The starting design was a 66-residue helical minibinder that laid its second and third helices against an HTH arsR-type domain-containing protein.

Target sequence: MSSKAGVRAEQTHATGQAAAAGEASRRAFAAAQRPVPDGAPEPLPEPARAALRLETVMGALSDPLRMHIVRTLLLESEAFDHTCGWFGLDRPKSSLTHHFRALRDAGLIRQRQYGLERRSHVRVDDLEARFPGLLALVADWRE

Starting binder: SEEEYRRIFEEVVEERGVKDPDVLRHARRFLKILINYIERGADYTLEEVRRILEEVLEKIRAAYAQ

This is the structural model for those sequences.
């Protein structure tokens, strides 16, 4: 059996479906892709777009709390980025810091340090460029 | 194919000795995301799919060991 997914996708509507899903995802999250505010600090260290790997991204999302964090950012954000407290999670801050770090290292979120507080947003453009349609599937996840 | 990806998943589960039903149930839900994504035109080899499943299973097991 040929296992090249790309070949199978080219022989079905899957290629069109992936492109359509990616475009629909970008439109659904366009409001969350606000311009970087004036004076925003530089992002904390993160992998470049080209270095993003699906196994790393899926591995980070496989933790239920990290899936919830990403989904909350995708579905409920009304600002450029958000503090840990915005999520309203009943967990010690040190535990949440670990989870946010794992999301940043995987390339799912970008973080900036604003004085004493750290804020996060989903790297929608990078993730859609590397994995078209993936964020839409994440948004549809049933917890 | 979906059946081939599920077979790889079961091989990874057996190889890693994962028996916790909560871990397995969660991992199977994640398999649905991966299959759905790949069937939408993603170009991944079976070897790459296997690596993804190994990483996912390891991370889920670690999350449930807390």
């Amino acid at each position: 059996m040929s296992s090249k997914a790309g070949v199978r996708a080219e022989q079905t509507h899957a290629t069109g479906q992936a492109a359509a899903a990616g475009e629909a995802s970008r439109r659904a999250f366009a409001a969350a892709q606000r311009p970087v505010p004036d004076g925003a600090p530089e992002p904390l260290p993160e992998p470049a777009r080209a270095a993003l790997r699906l196994e790393t991204v899926m591995g980070a999302l496989s933790d239920p709390l990290r899936m919830h964090i990403v989904r909350t950012l995708l579905l409920e954000s009304e600002a450029f980025d958000h503090t840990c407290g915005w999520f309203g999670l009943d967990r010690p801050k040190s535990s949440l810091t670990h989870h946010f770090r794992a999301l940043r290292d995987a390339g799912l979120i970008r973080q900036r340090q604003y004085g004493l507080e750290r804020r996060s947003h989903v790297r929608v453009d990078d993730l859609e460029a590397r994995f078209p349609g993936l964020l839409a599937l994440v948004a549809d996840w049933r917890e | 194919s979906e059946e081939e990806y599920r077979r790889i998943f079961e091989e990874v589960v057996e190889e890693r000795g994962v028996k916790d039903p909560d871990v397995l149930r969660h991992a199977r839900r994640f398999l649905k995301i991966l299959i759905n994504y790949i069937e939408r035109g993603a170009d991944y080899t079976l070897e790459e799919v296997r690596r993804i499943l190994e990483e996912v299973l390891e991370k889920i097991r670690a999350a449930y060991a807390q």

On the binder's second helix, Phe30, Ile33 and Tyr37 covered a largely hydrophobic stretch of the target that included Leu54, Met58, Leu61 and Leu137, while His26 and Arg29 leaned on the target's Trp141. From the third helix, Ile52 and Val56 also met the target's Met58. All the structures and binding effects described here were predicted by computation, and none was measured. Each variant made one mutation in the baseline, the best binder up to that point.

The first variant changed tyrosine 37 to isoleucine, replacing a ring that rested against the target's Leu54, Phe131, Leu134 and Leu137. Predicted affinity decreased. Of those partners, isoleucine kept only Leu54 and Leu134, and the binder shifted, drawing its Ile52 away from the target's Leu54 and Met58. A side chain that branches close to the backbone may have fitted this spot awkwardly.

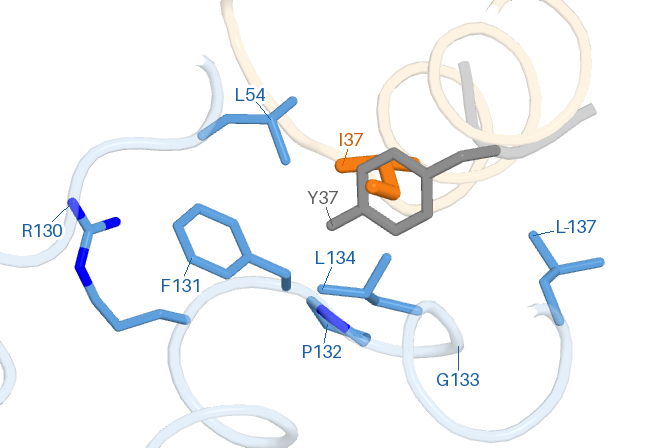
Tyrosine 37 to isoleucine near the target's Leu54, Phe131, Leu134 and Leu137, with the old side chain in gray, the new one in orange and target residues in blue. Dashes in these pictures mark polar contacts in a single prediction; the discussion ignores those that don't recur across predictions.

On the third helix, leucine 46 to histidine altered a residue with no stable contact to the target. Predicted affinity was essentially unchanged. Histidine found no partner either, which probably explains why a more polar side chain was tolerated.

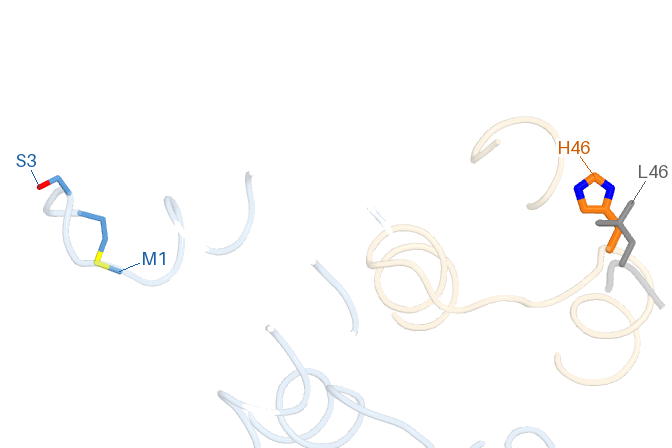
Leucine 46 to histidine, with the target's Met1 and Ser3.

In the loop between the second and third helices, aspartate 43 to leucine removed a charge that only grazed the target's Lys4 and Ala5. The modelled interface deteriorated. Leucine made no lasting contact, and the binder's Arg51 ended up near the target's Arg53. Repulsion between those positive charges may have contributed.

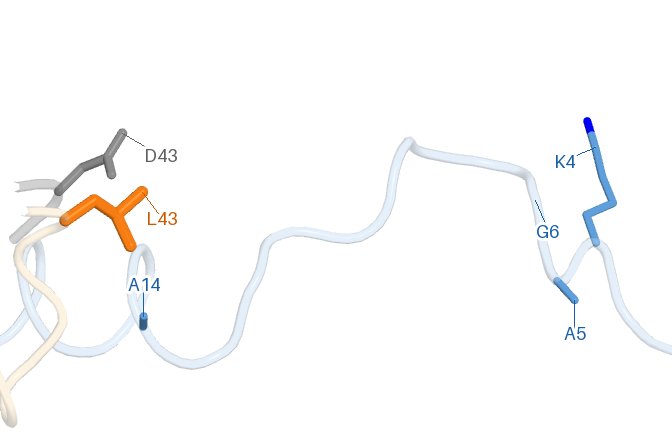
Aspartate 43 to leucine, with the target's Lys4, Ala5, Gly6 and Ala14.

Leucine 34 to tyrosine enlarged a second-helix residue that lightly touched the target's Leu54 and Met58. Predicted affinity decreased sharply, and the binder could no longer be placed on the target with confidence. That left no new contacts to interpret, though a bulky ring with a polar tip may have been too much for the space.

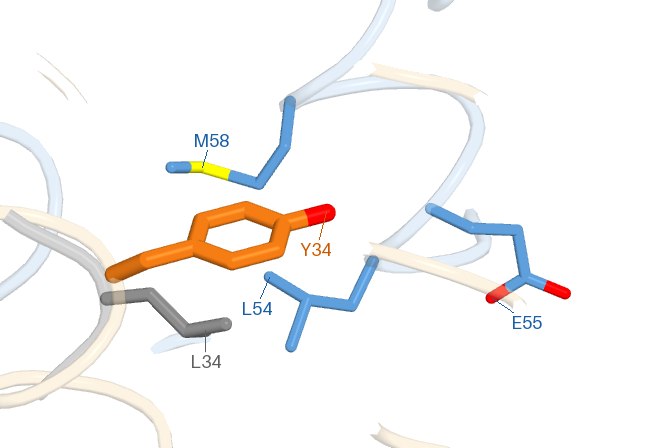
Leucine 34 to tyrosine, with the target's Leu54, Glu55 and Met58.

At the end of the second helix, arginine 40 to histidine shortened a side chain that brushed the target's Ala14, Gln17, Ala18 and Leu137. This was predicted to diminish binding. Histidine had no consistent partner, and the binder moved, separating its Ile52 from the target's Met58. Arginine's reach may have helped steady this end of the helix.

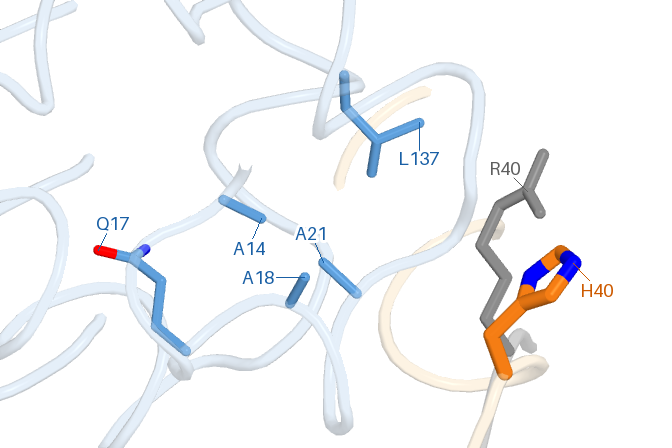
Arginine 40 to histidine, with the target's Ala14, Gln17, Ala18 and Leu137.

Toward the other end of that helix, histidine 26 to asparagine replaced a ring that lay against the target's Trp141 and hydrogen-bonded to the backbone of its Ser62. The modelled interface deteriorated. Asparagine preserved the hydrogen bond but lost the tryptophan contact as the binder shifted, suggesting that this bond alone did not account for histidine's contribution.

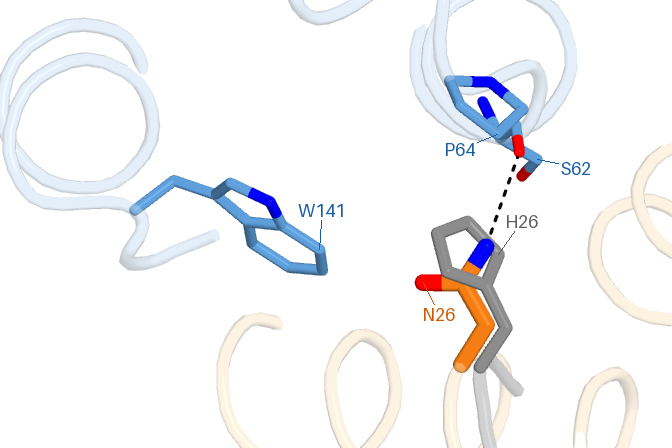
Histidine 26 to asparagine beside the target's Ser62, Pro64 and Trp141.

Phenylalanine 30 to lysine changed the middle of the interface, where the ring sat among the target's Met58, Leu61, Ser62, Met67 and Trp141. Predicted affinity decreased. Lysine lay against the target's Gly59 and Ser62, and in the new orientation the binder's His26 and Arg29 both left the target's Trp141. Burying a charge among hydrophobic groups is costly, which likely drove the rearrangement.

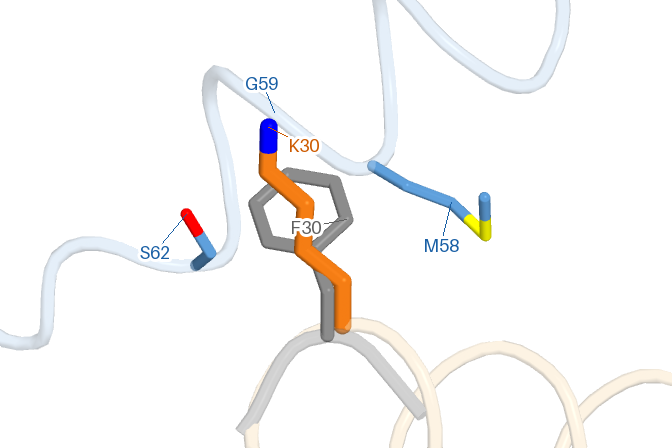
Phenylalanine 30 to lysine near the target's Met58, Gly59 and Ser62, with the old binder overlaid on the new pose.

Tyrosine 37 to serine put a small polar group where the ring had met the target's Leu54, Phe131, Leu134 and Leu137. Predicted affinity held roughly level. Serine only skimmed Leu54, but the binder resettled, with His26 hydrogen-bonding to the backbone of the target's Leu61 and Ile33 reaching the target's Leu134. Those gains may have offset the lost packing.

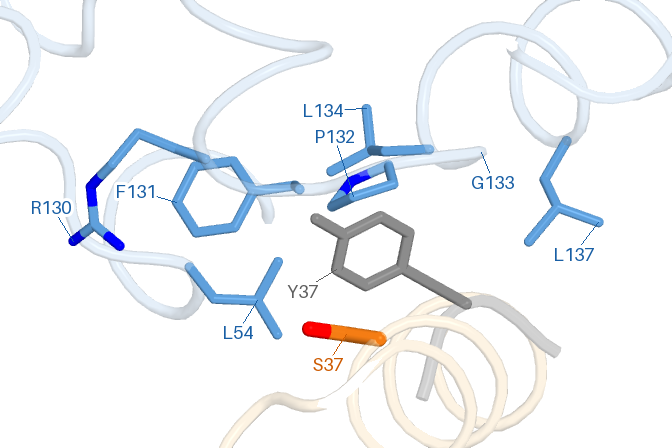
Tyrosine 37 to serine, facing the target's Leu54, Phe131, Leu134 and Leu137.

Phenylalanine 30 to methionine exchanged the ring lodged among the target's Met58, Leu61, Ser62, Met67 and Trp141 for an unbranched hydrophobic chain. The modelled interface improved greatly, and this variant became the baseline. Methionine touched the same residues, while the binder's Arg40 gained a hydrogen bond to the backbone of the target's Gly133, and its Ala63 met the target's Asp63. The unchanged partners at position 30 do not explain so large a gain, but a flexible chain may have followed the surface better than a rigid ring.

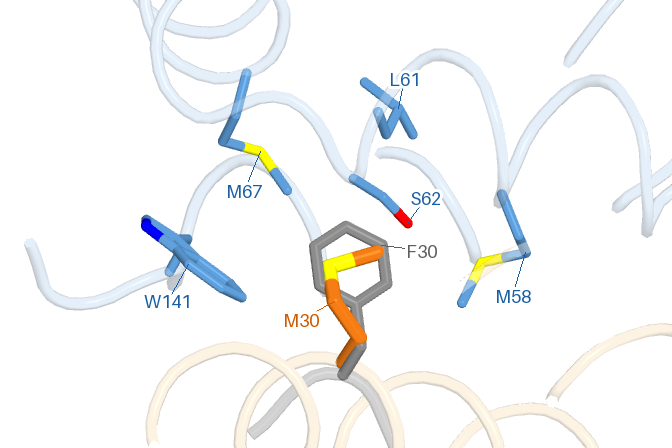
Phenylalanine 30 to methionine among the target's Met58, Leu61, Ser62, Met67 and Trp141.

With Met30 carried forward, glutamate 14 to arginine reversed a charge on the binder's first helix, away from the target. Predicted binding barely moved. Arginine also made no contact, so the charge here seemed to matter little.

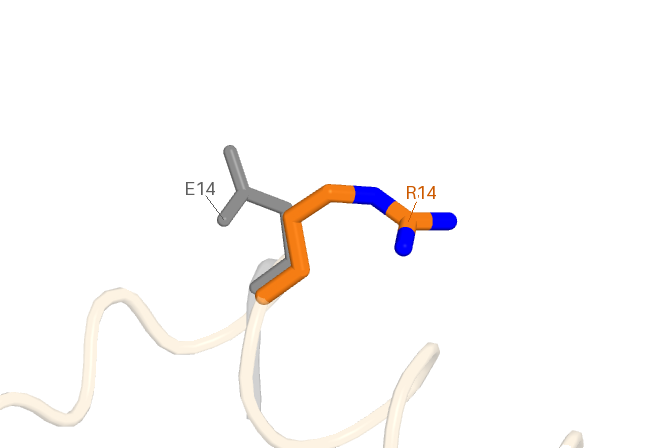
Glutamate 14 to arginine, with no target residue close enough to show.

On the third helix, glutamate 55 to methionine replaced a residue in faint contact with the target's own Glu55 and Gly59. The mutation was predicted to diminish binding. Methionine settled against both, but the binder's Met30 lost touch with the target's Ser62 and Met67. Closer packing at the edge may have come at the expense of the central fit.

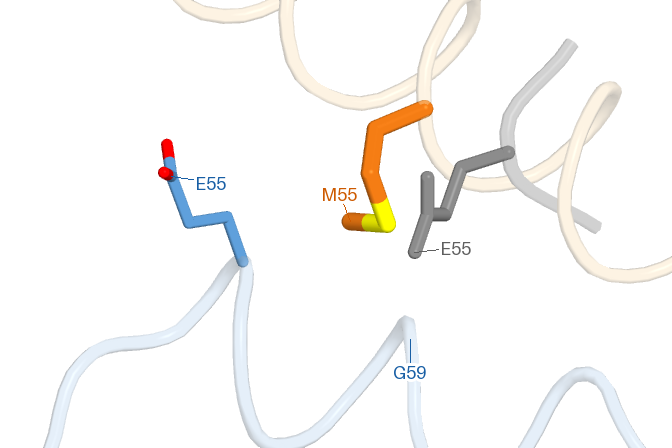
The binder's glutamate 55 to methionine, opposite the target's Glu55 and Gly59.

Arginine 29 to glutamine shortened and neutralized a second-helix side chain that rested on the target's Trp141. Predicted affinity decreased. Glutamine kept that contact and hydrogen-bonded to the backbone of the target's Arg142, yet the binder's His26 and Met30 lost their hold on the target's Ser62. Arginine's length or charge may have helped keep those neighbors aligned.

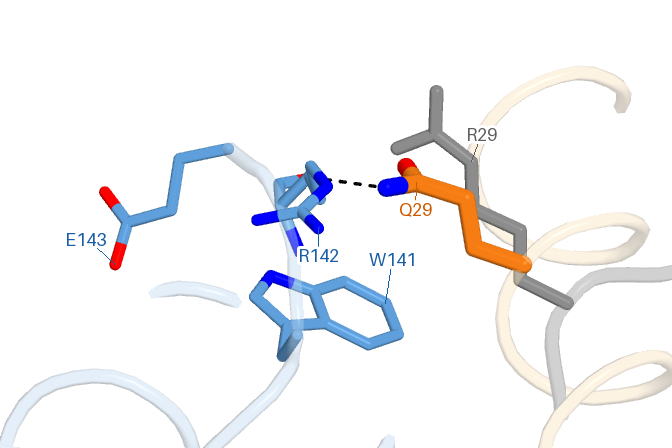
Arginine 29 to glutamine beside the target's Trp141, Arg142 and Glu143.

Glutamate 39 to aspartate trimmed a residue late in the second helix that just reached the target's Ala14. The modelled interface was about as good as before. Aspartate had no regular partner, but it preserved the charge, and the lost contact was probably too faint to matter.

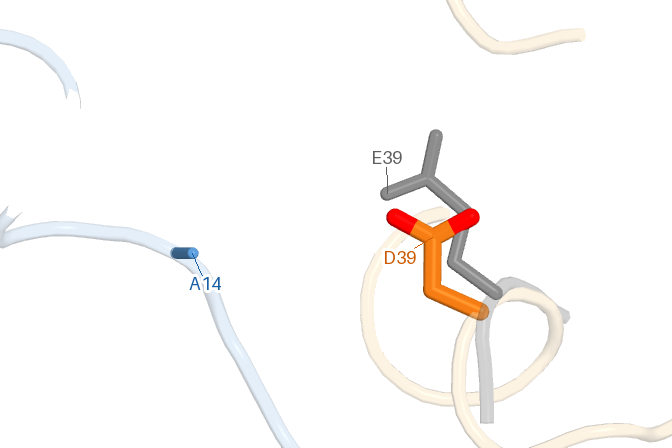
Glutamate 39 to aspartate, with the target's Ala14.

In the loop just beyond, glycine 41 to aspartate added a charged side chain where the binder had grazed the target's Gln11. The modelled interface deteriorated. Aspartate made no stable contact, and the binder shifted. Its Arg25 gained a salt bridge to the target's Glu143, but its Met30 left the target's Ser62 and Met67. Aspartate may have disturbed the turn and, through it, the placement of the helix.

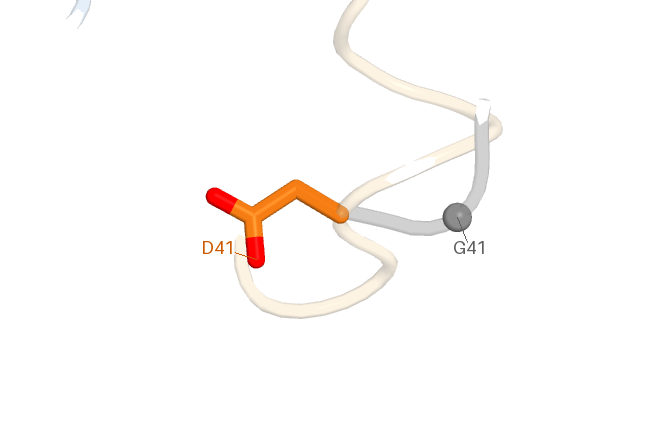
Glycine 41 to aspartate, with the old binder overlaid on the new pose and no target residue near enough to show.

Histidine 26 to glutamate replaced a ring that, in this baseline, touched the target's Pro64 and Trp141 and hydrogen-bonded to the backbone of its Ser62. Predicted affinity stayed about the same. Glutamate formed its own hydrogen bond to Ser62, though close to the target's negatively charged Asp63. As the binder moved, its Lys32 and Asn36 took over from Arg29 and Met30 against the target's Trp141, so gains and losses may have balanced.

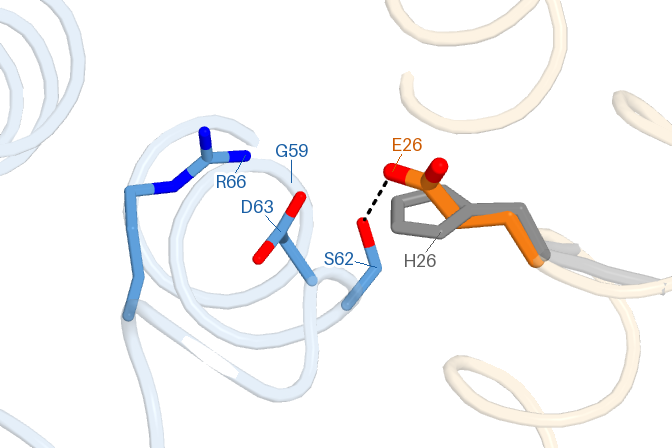
Histidine 26 to glutamate near the target's Ser62, Asp63 and Arg66, with the old binder overlaid on the new pose.

Glycine 41 to serine placed a small, neutral side chain at the loop position that brushed the target's Gln11. There was little change in predicted binding. Serine did not engage the target, and the binder's Arg40 lost its hydrogen bond to the target's Gly133. Apparently neither that bond nor glycine itself was essential.

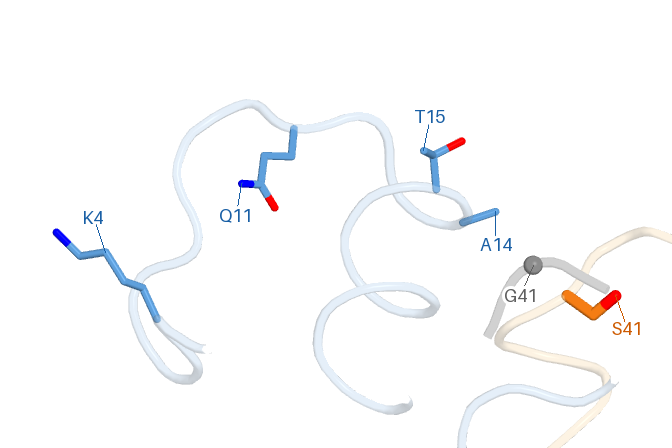
Glycine 41 to serine, with the target's Lys4, Gln11, Ala14 and Thr15.

On the second helix, asparagine 36 to methionine swapped a short polar residue lying against the target's Leu137 for a longer hydrophobic one. Predicted affinity decreased. Methionine made only glancing contact with the target's Leu137 and Trp141. The binder shifted, pulling its His26 and Met30 off that tryptophan, perhaps because the longer chain did not fit the original arrangement.

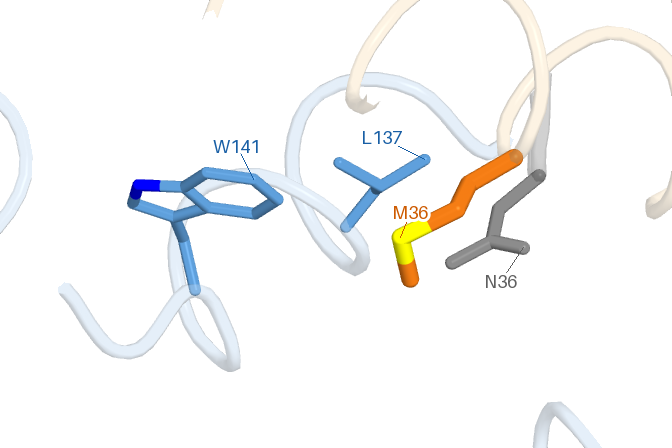
Asparagine 36 to methionine beside the target's Leu137 and Trp141.

Tyrosine 37 to alanine left only a methyl group where the baseline's ring touched the target's Leu54, Phe131 and Leu134. The mutation was predicted to boost binding, and it was kept. Alanine hardly reached Leu54, but the binder resettled. Its His26 moved its hydrogen bond from the backbone of the target's Ser62 to that of Leu61 and gained contact with the target's Asp63 and Met67, while Met30 gave up the target's Ser62 and Met67. Removing bulk probably let the helix sit more favorably. Serine had produced a similar hydrogen bond without a net gain, but it was tested alongside Phe30, so the difference could reflect either its polarity or that background.

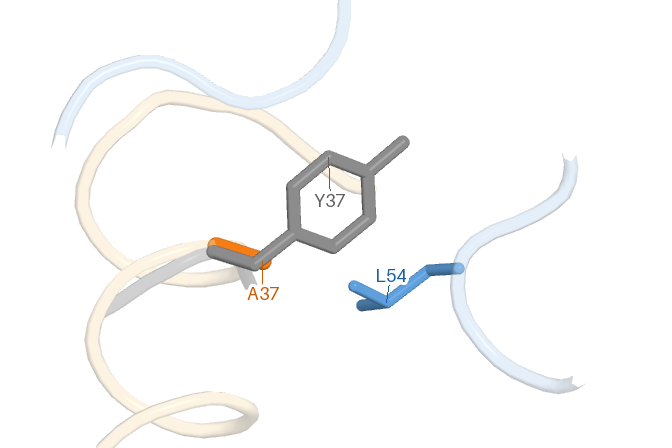
Tyrosine 37 to alanine near the target's Leu54, with the old binder overlaid on the new pose.

The best design combined phenylalanine 30 to methionine with tyrosine 37 to alanine. Its interface was modelled with confidence and was greatly improved over that of the start.

Final binder: SEEEYRRIFEEVVEERGVKDPDVLRHARRMLKILINAIERGADYTLEEVRRILEEVLEKIRAAYAQ

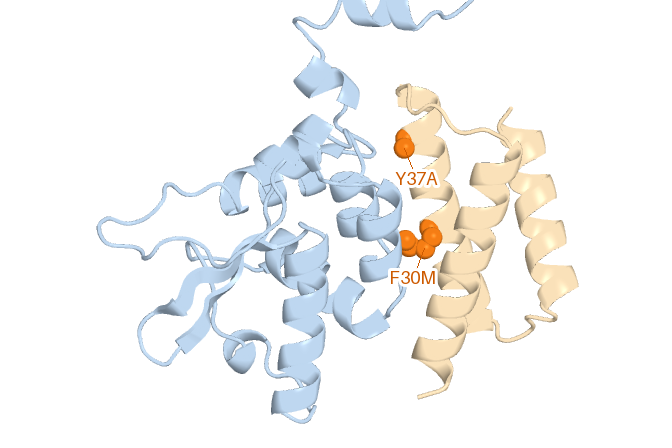
The final complex, with the target in pale blue, the binder in pale orange and the binder's Met30 and Ala37 as orange spheres.

For this target, the predictions favor a hydrophobic center built around its Met58, which the binder's Met30, Ile33, Leu34, Ile52 and Val56 all touched in the best design. Binder position 30 did best with flexible, uncharged methionine, position 34 with leucine rather than tyrosine, and position 37 with small alanine, even though tyrosine reached more of the target.

Around that center, they favor keeping the binder's Arg29 against the target's Trp141, and its Asn36 and Arg40, which both ended up hydrogen-bonded to the backbone of the target's Pro132. At binder position 26, histidine supplied both packing and a hydrogen bond; glutamate matched it in a different pose, while asparagine fell short. Binder positions 14, 39 and 46 tolerated the mutations tried.

The predictions argue against lysine at binder position 30, isoleucine at 37 and aspartate at 41, and against hydrophobic replacements for the polar residues at 36, 43 and 55. A new contact at the rim often came with losses at the center, so each side chain is best judged by how the whole binder sits afterward.